Substitutions in a minibinder against a Novosphingobium nuclear transport factor 2 family protein

The starting design is a 73-residue minibinder with three helices, set against a nuclear transport factor 2 family protein from Novosphingobium. All structures are computed, and each change in binding is a model's prediction for that variant's interface, not a measurement.

Target: MRLTWQTLRDRAELLDCLTRYAQGVDQRSWPLYDSAFHESAQVEVPGYMDAALSFVAFREMLASTFDALRLSGQHLLGNMRAEIDGDSARTVTEFLATTLEQAEGGSLREVTPGLYIDDFRRIDGEWRIVRHAIVRKAADGAVIPFASPIADAVRATLATDWLAVAASH

Starting design: MKEEVKKKIDILELVTELMSKNGEIKEIRDYLVKKVKILKKLYEKYKDDEKKLEEIYEGLLEVIYILFKLFNI

The predicted pose of the binder on its target:
Amino acid sequence: MRLTWQTLRDRAELLDCLTRYAQGVDQRSWPLYDSAFHESAQVEVPGYMDAALSFVAFREMLASTFDALRLSGQHLLGNMRAEIDGDSARTVTEFLATTLEQAEGGSLREVTPGLYIDDFRRIDGEWRIVRHAIVRKAADGAVIPFASPIADAVRATLATDWLAVAASH
Amino acid sequence: MKEEVKKKIDILELVTELMSKNGEIKEIRDYLVKKVKILKKLYEKYKDDEKKLEEIYEGLLEVIYILFKLFNI
Repeated sequence: MRLTWQTLRDRAELLDCLTRYAQGVDQRSWPLYDSAFHESAQVEVPGYMDAALSFVAFREMLASTFDALRLSGQHLLGNMRAEIDGDSARTVTEFLATTLEQAEGGSLREVTPGLYIDDFRRIDGEWRIVRHAIVRKAADGAVIPFASPIADAVRATLATDWLAVAASH
Repeated sequence: MKEEVKKKIDILELVTELMSKNGEIKEIRDYLVKKVKILKKLYEKYKDDEKKLEEIYEGLLEVIYILFKLFNI
């Protein structure tokens, strides 16, 4: 990617978009969460889900889970790599998701590393996610097995023609 | 209570049906799909019985907890 004033601004805006998603989830601010997505956006969980969910359905699952279990969470995002072509973009971002729940004898902390692979469209001057793929890395000491193989899910997700995906939105 | 239980059944039915039918989570998926179907049938039969709705909700909490352990993402 050639660095220009426009690509530097676009990269900052893409990171802000992902930040609104992460903080929307963590703060249970669904308007902030919604602001990251295009209205037709889909969420994928490769290896765990056979088909995509609308971002609205994914929000409903998250809201139901966090409210029912009274969870507290924090997502840290980093190492965002962006490819930008006009009004279309793809990012690969590492995330570290930390969740705290109350347990007898103190707090139980869960830590989940993973990758966000996102396709974006710029519409009316704003970047929005049109495809949000979540690839969970191995959980240390987990009792519940991973959907495998994770490496194949990552390869399949990255093999998608992100320019065609962005253009169809 | 009635509307909240219905909303949770609807989203959990969608999510569990979309879980991967392959690999190591298939057995967990099949368990969750079956459990949600049972809870949905109980809801349709007992949706005006507050005590039964509480029991159905407790069953949904198990499904939600297992999904959290899989999808903490």

Binder helix 1 lies along target Met49, Leu53 and Met61, and the loop after it forms hydrogen bonds with target Tyr48 and Asp50. Helix 3 covers the target surface from Thr65 to Leu71, while the binder's C-terminal tail reaches the strands bearing target His75, Tyr116 and Arg136. Each step alters the baseline, the best design so far.

Step 1. L70M, at the end of helix 3, is predicted to be tolerated. Methionine keeps leucine's contact with target Tyr48 and its backbone hydrogen bond to target Arg136, but loses target Ile144. That contact appears dispensable, and Leu70 stays.

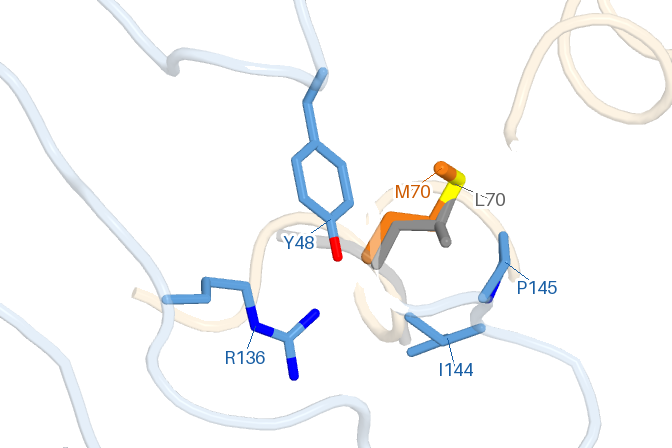
L70M near target Tyr48, Arg136 and Ile144, with the old side chain gray, the new one orange and target residues blue. Only one of the repeated predictions is pictured each time, with dashes for its possible hydrogen bonds; the discussion ignores those that don't recur across predictions.

Step 2. F71L, in the tail, is predicted to improve binding and enters the baseline. Phenylalanine touches target Tyr48 and Met49, leucine only Tyr48. Binder Lys8 gains a salt bridge to target Asp67, while the tail gives up backbone hydrogen bonds to target Thr112 and His75. A smaller side chain may let the binder settle differently, but the contacts offer no clear explanation.

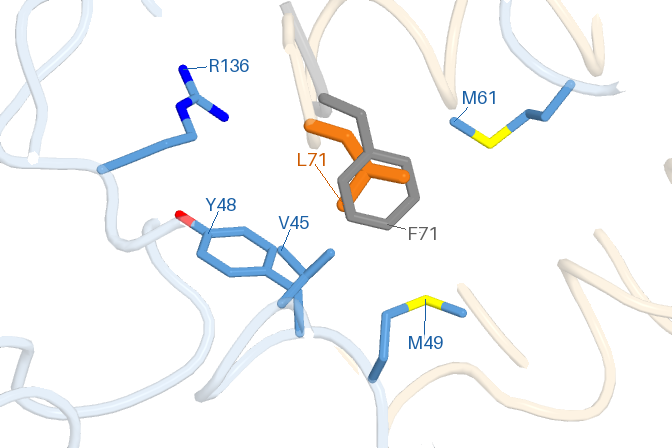
F71L beside target Tyr48 and Met49.

Step 3. With K69Y in helix 3, the modelled interaction gets weaker. Lysine forms salt bridges with target Glu101 and Glu110, whereas tyrosine only grazes target Glu110 and Arg136. Removing a positive charge from this acidic patch is the likely cost, and Lys69 is retained.

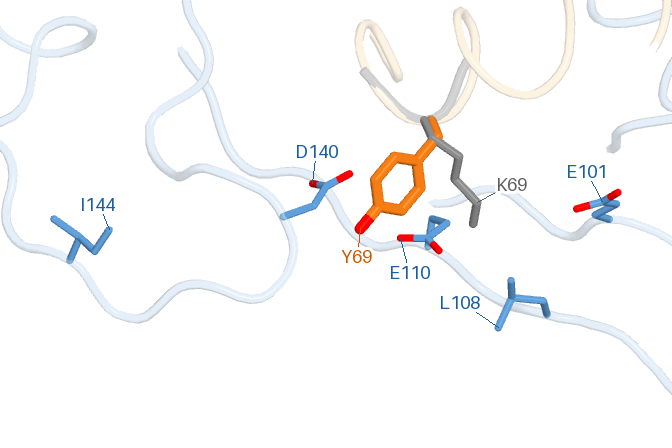
K69Y with target Glu101, Leu108 and Glu110.

Step 4. I25M, in helix 2, leaves predicted binding about the same and is not adopted. Both side chains rest against target Tyr48, and methionine exchanges target Ala147 for Pro145. The result suggests that one hydrophobic neighbour serves about as well as the other.

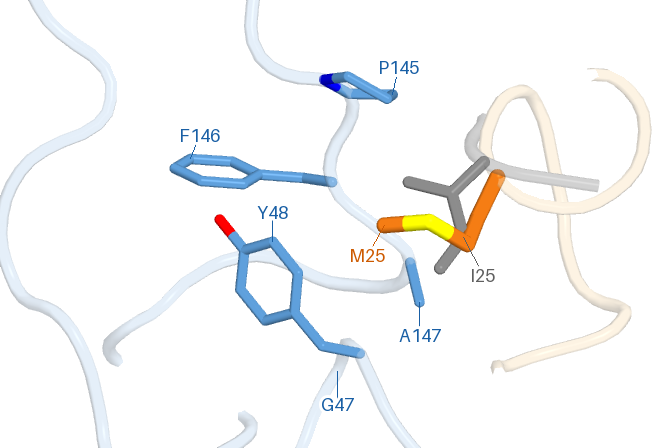
I25M among target Tyr48, Pro145 and Ala147.

Step 5. S20R, in the loop after helix 1, is neutral in silico. Arginine loses serine's hydrogen bond to target Asp50 but lies against that residue and bonds to the backbone of target Gly47. The main-chain hydrogen bond with target Tyr48 survives, which may explain the tolerance. Ser20 remains.

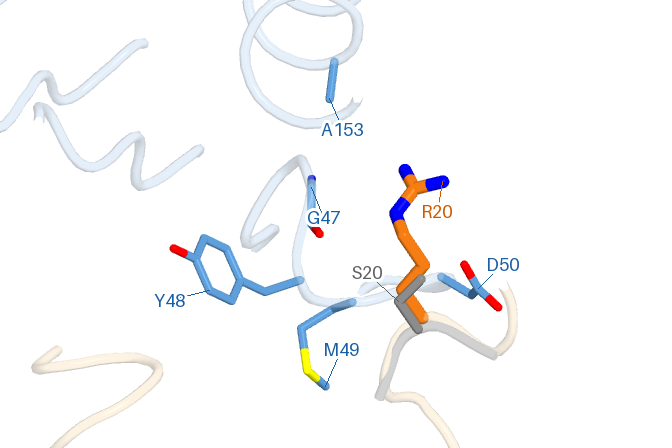
S20R alongside target Gly47, Tyr48 and Asp50.

Step 6. K69A underperforms in silico and is discarded. Alanine cannot pair with target Glu101 or Glu110 and makes only glancing contact with target Arg136. New tail contacts with target Thr112 and Val45 do not compensate. Since large and small uncharged residues both fall short here, lysine's charge is probably what matters.

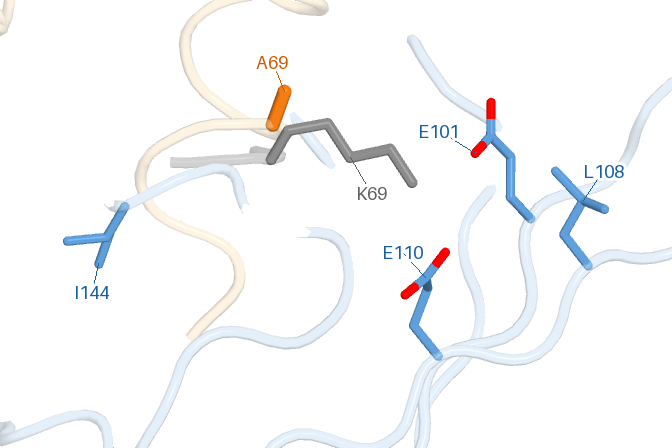
K69A with target Glu101 and Glu110.

Step 7. I25L makes no appreciable difference to the modelled interaction. Leucine retains target Tyr48 and loses target Ala147, while binder Ser20 loses its hydrogen bond to target Asp50. As with methionine, a hydrophobic side chain against Tyr48 seems sufficient. The baseline keeps Ile25.

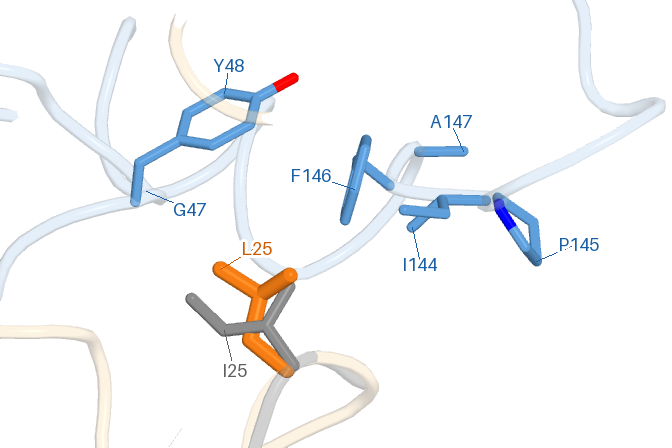
I25L near target Tyr48 and Ala147.

Step 8. S20K is predicted to be tolerated, without advantage, and is not carried forward. Lysine lies along target Gly47, Tyr48 and Asp50, giving up serine's hydrogen bond to Asp50 but preserving the main-chain bond with Tyr48. Binder Lys21 gains a salt bridge to target Asp50, to no evident benefit. Position 20 again appears to act mainly through its backbone.

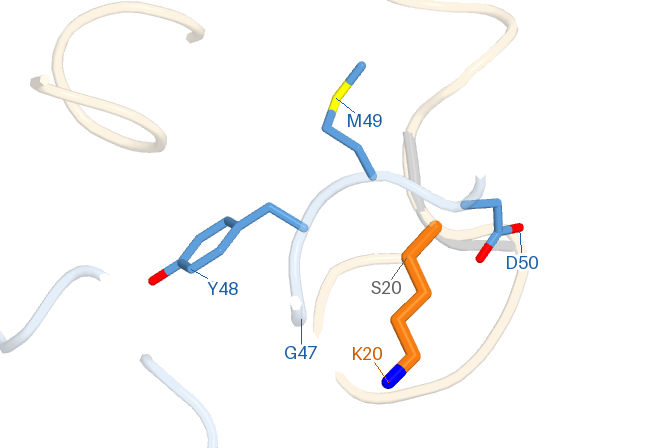
S20K beside target Gly47, Tyr48 and Asp50.

Step 9. L18G, at the end of helix 1, outperforms the baseline in silico and replaces it. Leucine's contacts with target Met49 and Leu53 disappear, but glycine keeps the main-chain hydrogen bond with target Asp50 and adds one with target Ala51. Binder Met19 now meets target Met49, although the salt bridge from binder Lys8 to target Asp67 is lost. Lacking a side chain, glycine may let the backbones fit together more closely.

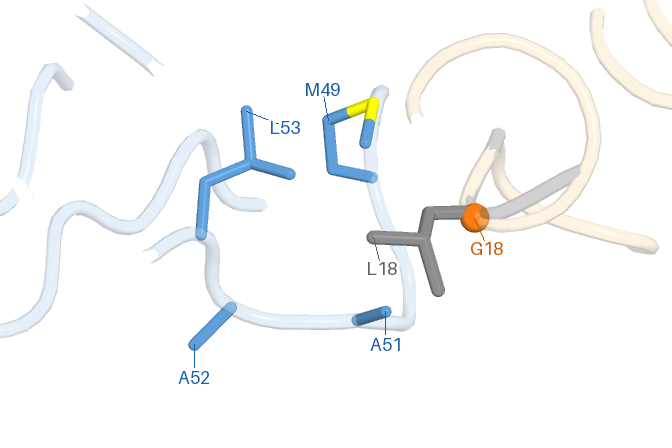
L18G with target Met49, Ala51 and Leu53.

Step 10. I73Y, at the C-terminus, has little effect on predicted binding. Isoleucine contacts target Phe95, Ile134 and Arg136, with a backbone hydrogen bond to target His75. Tyrosine instead lies against target His75, Phe95, Ala97, Thr99 and Thr112. The site apparently has room for a ring without rewarding it, and Ile73 stays.

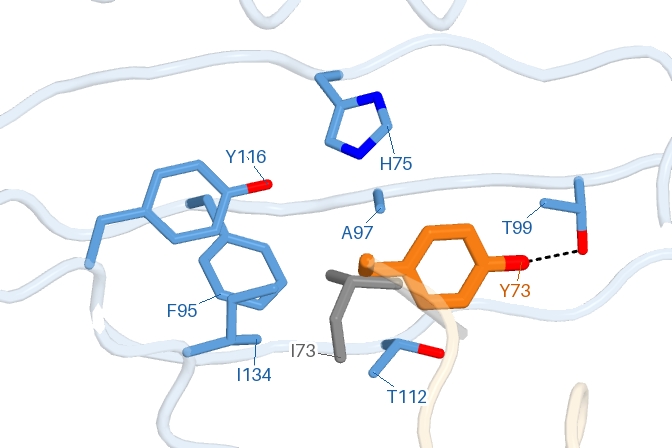
I73Y among target His75, Phe95, Thr99, Thr112 and Ile134.

Step 11. I11A, in helix 1, is predicted to impair binding. Isoleucine sits snugly against target Ala57, Glu60 and Met61, whereas alanine only brushes target Met61, Ser64 and Thr65. A methyl group is probably too small to fill the space against this target helix, and the substitution is dropped.

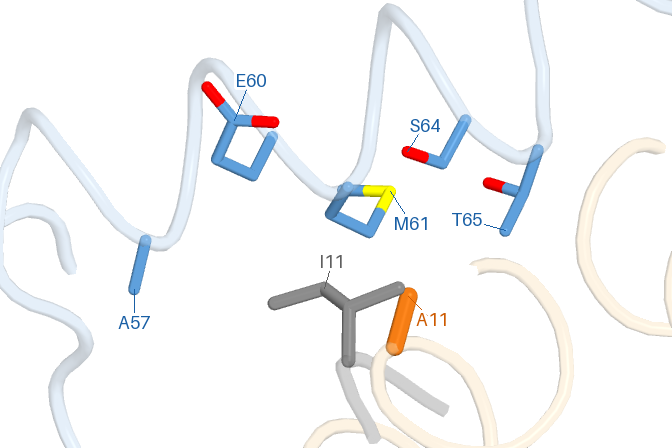
I11A facing target Ala57, Glu60 and Met61.

Step 12. With E24M in helix 2, the modelled interaction is essentially unchanged. Glutamate touches target Pro145, and methionine shifts to target Pro149 and Ile150. These hydrophobic contacts bring no evident gain, perhaps because they lie at the edge of the interface. Glu24 is kept.

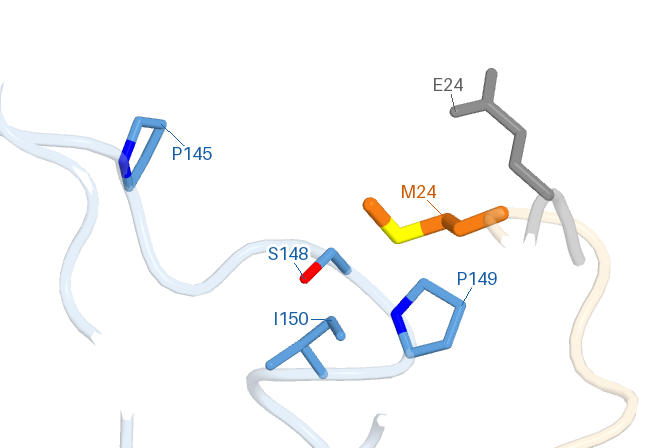
E24M near target Pro145, Pro149 and Ile150.

Step 13. I11Y is predicted to be severely damaging and is rejected. Tyrosine holds on to target Met61 and reaches target Ser64, but loses isoleucine's contacts with target Ala57 and Glu60. Far away, a backbone hydrogen bond to target Arg136 passes from binder Lys69 to Leu71, suggesting that the ring displaces the binder. Taken with alanine, this points to a site that needs a medium-sized hydrophobic residue.

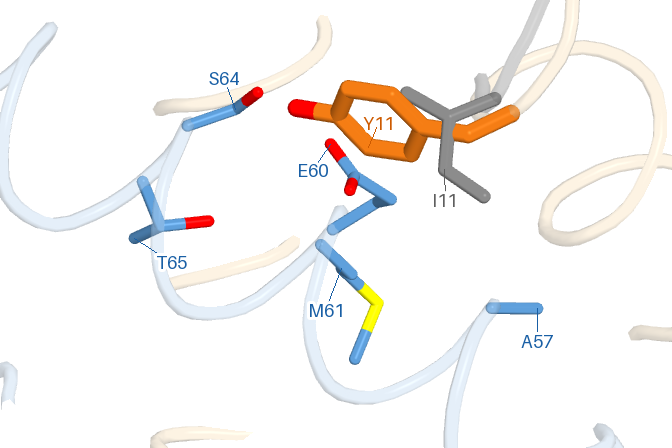
I11Y against target Ala57, Glu60, Met61 and Ser64.

Step 14. N22Q, in the loop before helix 2, performs much like the baseline in silico. Asparagine only skims target Asp50, and the longer glutamine finds no stable partner, so little seems to be at stake. The salt bridge from binder Lys8 to target Asp67 returns without a predicted gain. Asn22 remains.

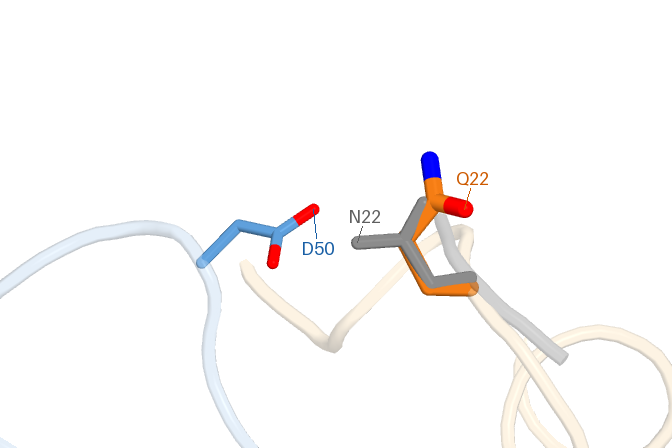
N22Q near target Asp50.

Step 15. N72P, in the tail, is predicted to be advantageous and joins the baseline. Asparagine makes only marginal contact with target Leu62 and Phe66, while proline nestles against target Val45, Ile134 and Arg136. Binder Ile73 gains a backbone hydrogen bond to target Tyr21 and contact with target Leu62, and binder Lys8 pairs with target Asp67. Proline's nonpolar ring plausibly suits this largely hydrophobic site and may also stiffen the tail.

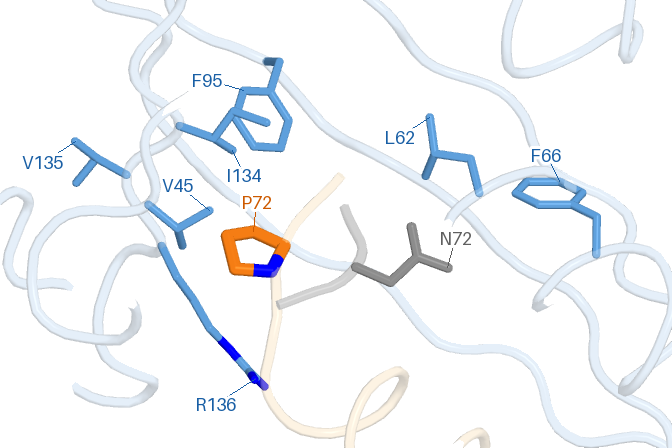
N72P with target Val45, Leu62, Phe66, Ile134 and Arg136.

Step 16. Y65I, in helix 3, neither improves nor impairs predicted binding and is set aside. Both residues contact target Leu69, so an aromatic ring seems unnecessary. Binder Lys69 loses its salt bridge to target Glu101 but keeps the one to Glu110, which may be enough.

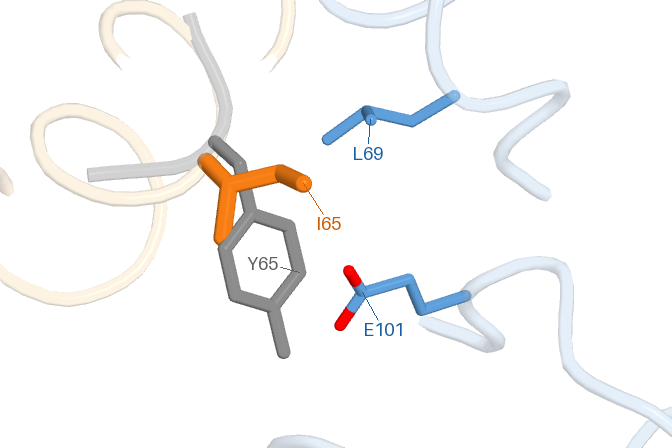
Y65I beside target Leu69 and Glu101.

Step 17. For K21R, in the loop after helix 1, predicted binding holds steady, and Lys21 stays. Either residue bonds to target Asp50 through its backbone, which probably explains why exchanging basic side chains matters little. New contacts from binder Glu24 to target Ser148 and Ile150 bring no clear benefit.

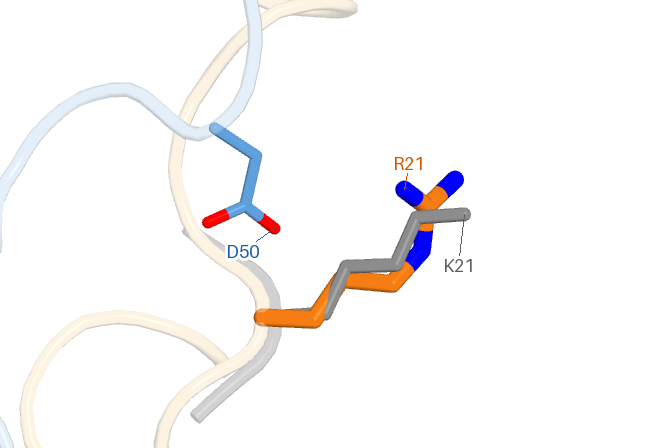
K21R next to target Asp50.

The best design carries L18G/F71L/N72P. It far outperforms the starting design in silico, and its interface is predicted with confidence.

Final design: MKEEVKKKIDILELVTEGMSKNGEIKEIRDYLVKKVKILKKLYEKYKDDEKKLEEIYEGLLEVIYILFKLLPI

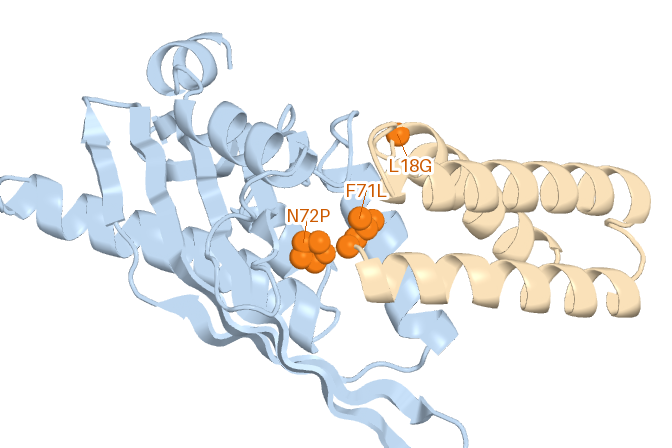
The final complex, with the target pale blue, the binder pale orange and side chains that differ from the start shown as orange spheres.

Against this target, the predictions favor a medium-sized hydrophobic residue, isoleucine, at binder position 11 facing target Ala57, Glu60 and Met61, and a positive charge at 69 facing target Glu101 and Glu110. They also favor backbone hydrogen bonding from binder residues 18 to 21 to the target's Tyr48 to Ala51 loop, with glycine preferred over leucine at 18. In the tail, leucine is preferred over phenylalanine at 71, and proline over asparagine at 72, where it meets target Val45 and Ile134. Binder Leu14, Val15, Leu61, Ile64 and Phe68 supply further hydrophobic contact, though their importance is untested.

Binder positions 20, 21, 22, 24, 25, 65, 70 and 73 accept the alternatives tried, with only hydrophobic or aromatic residues examined at 25, 65, 70 and 73. The changes to avoid, by these predictions, are removing the charge at 69, shrinking the side chain at 11 and, above all, placing a bulky ring such as tyrosine at 11.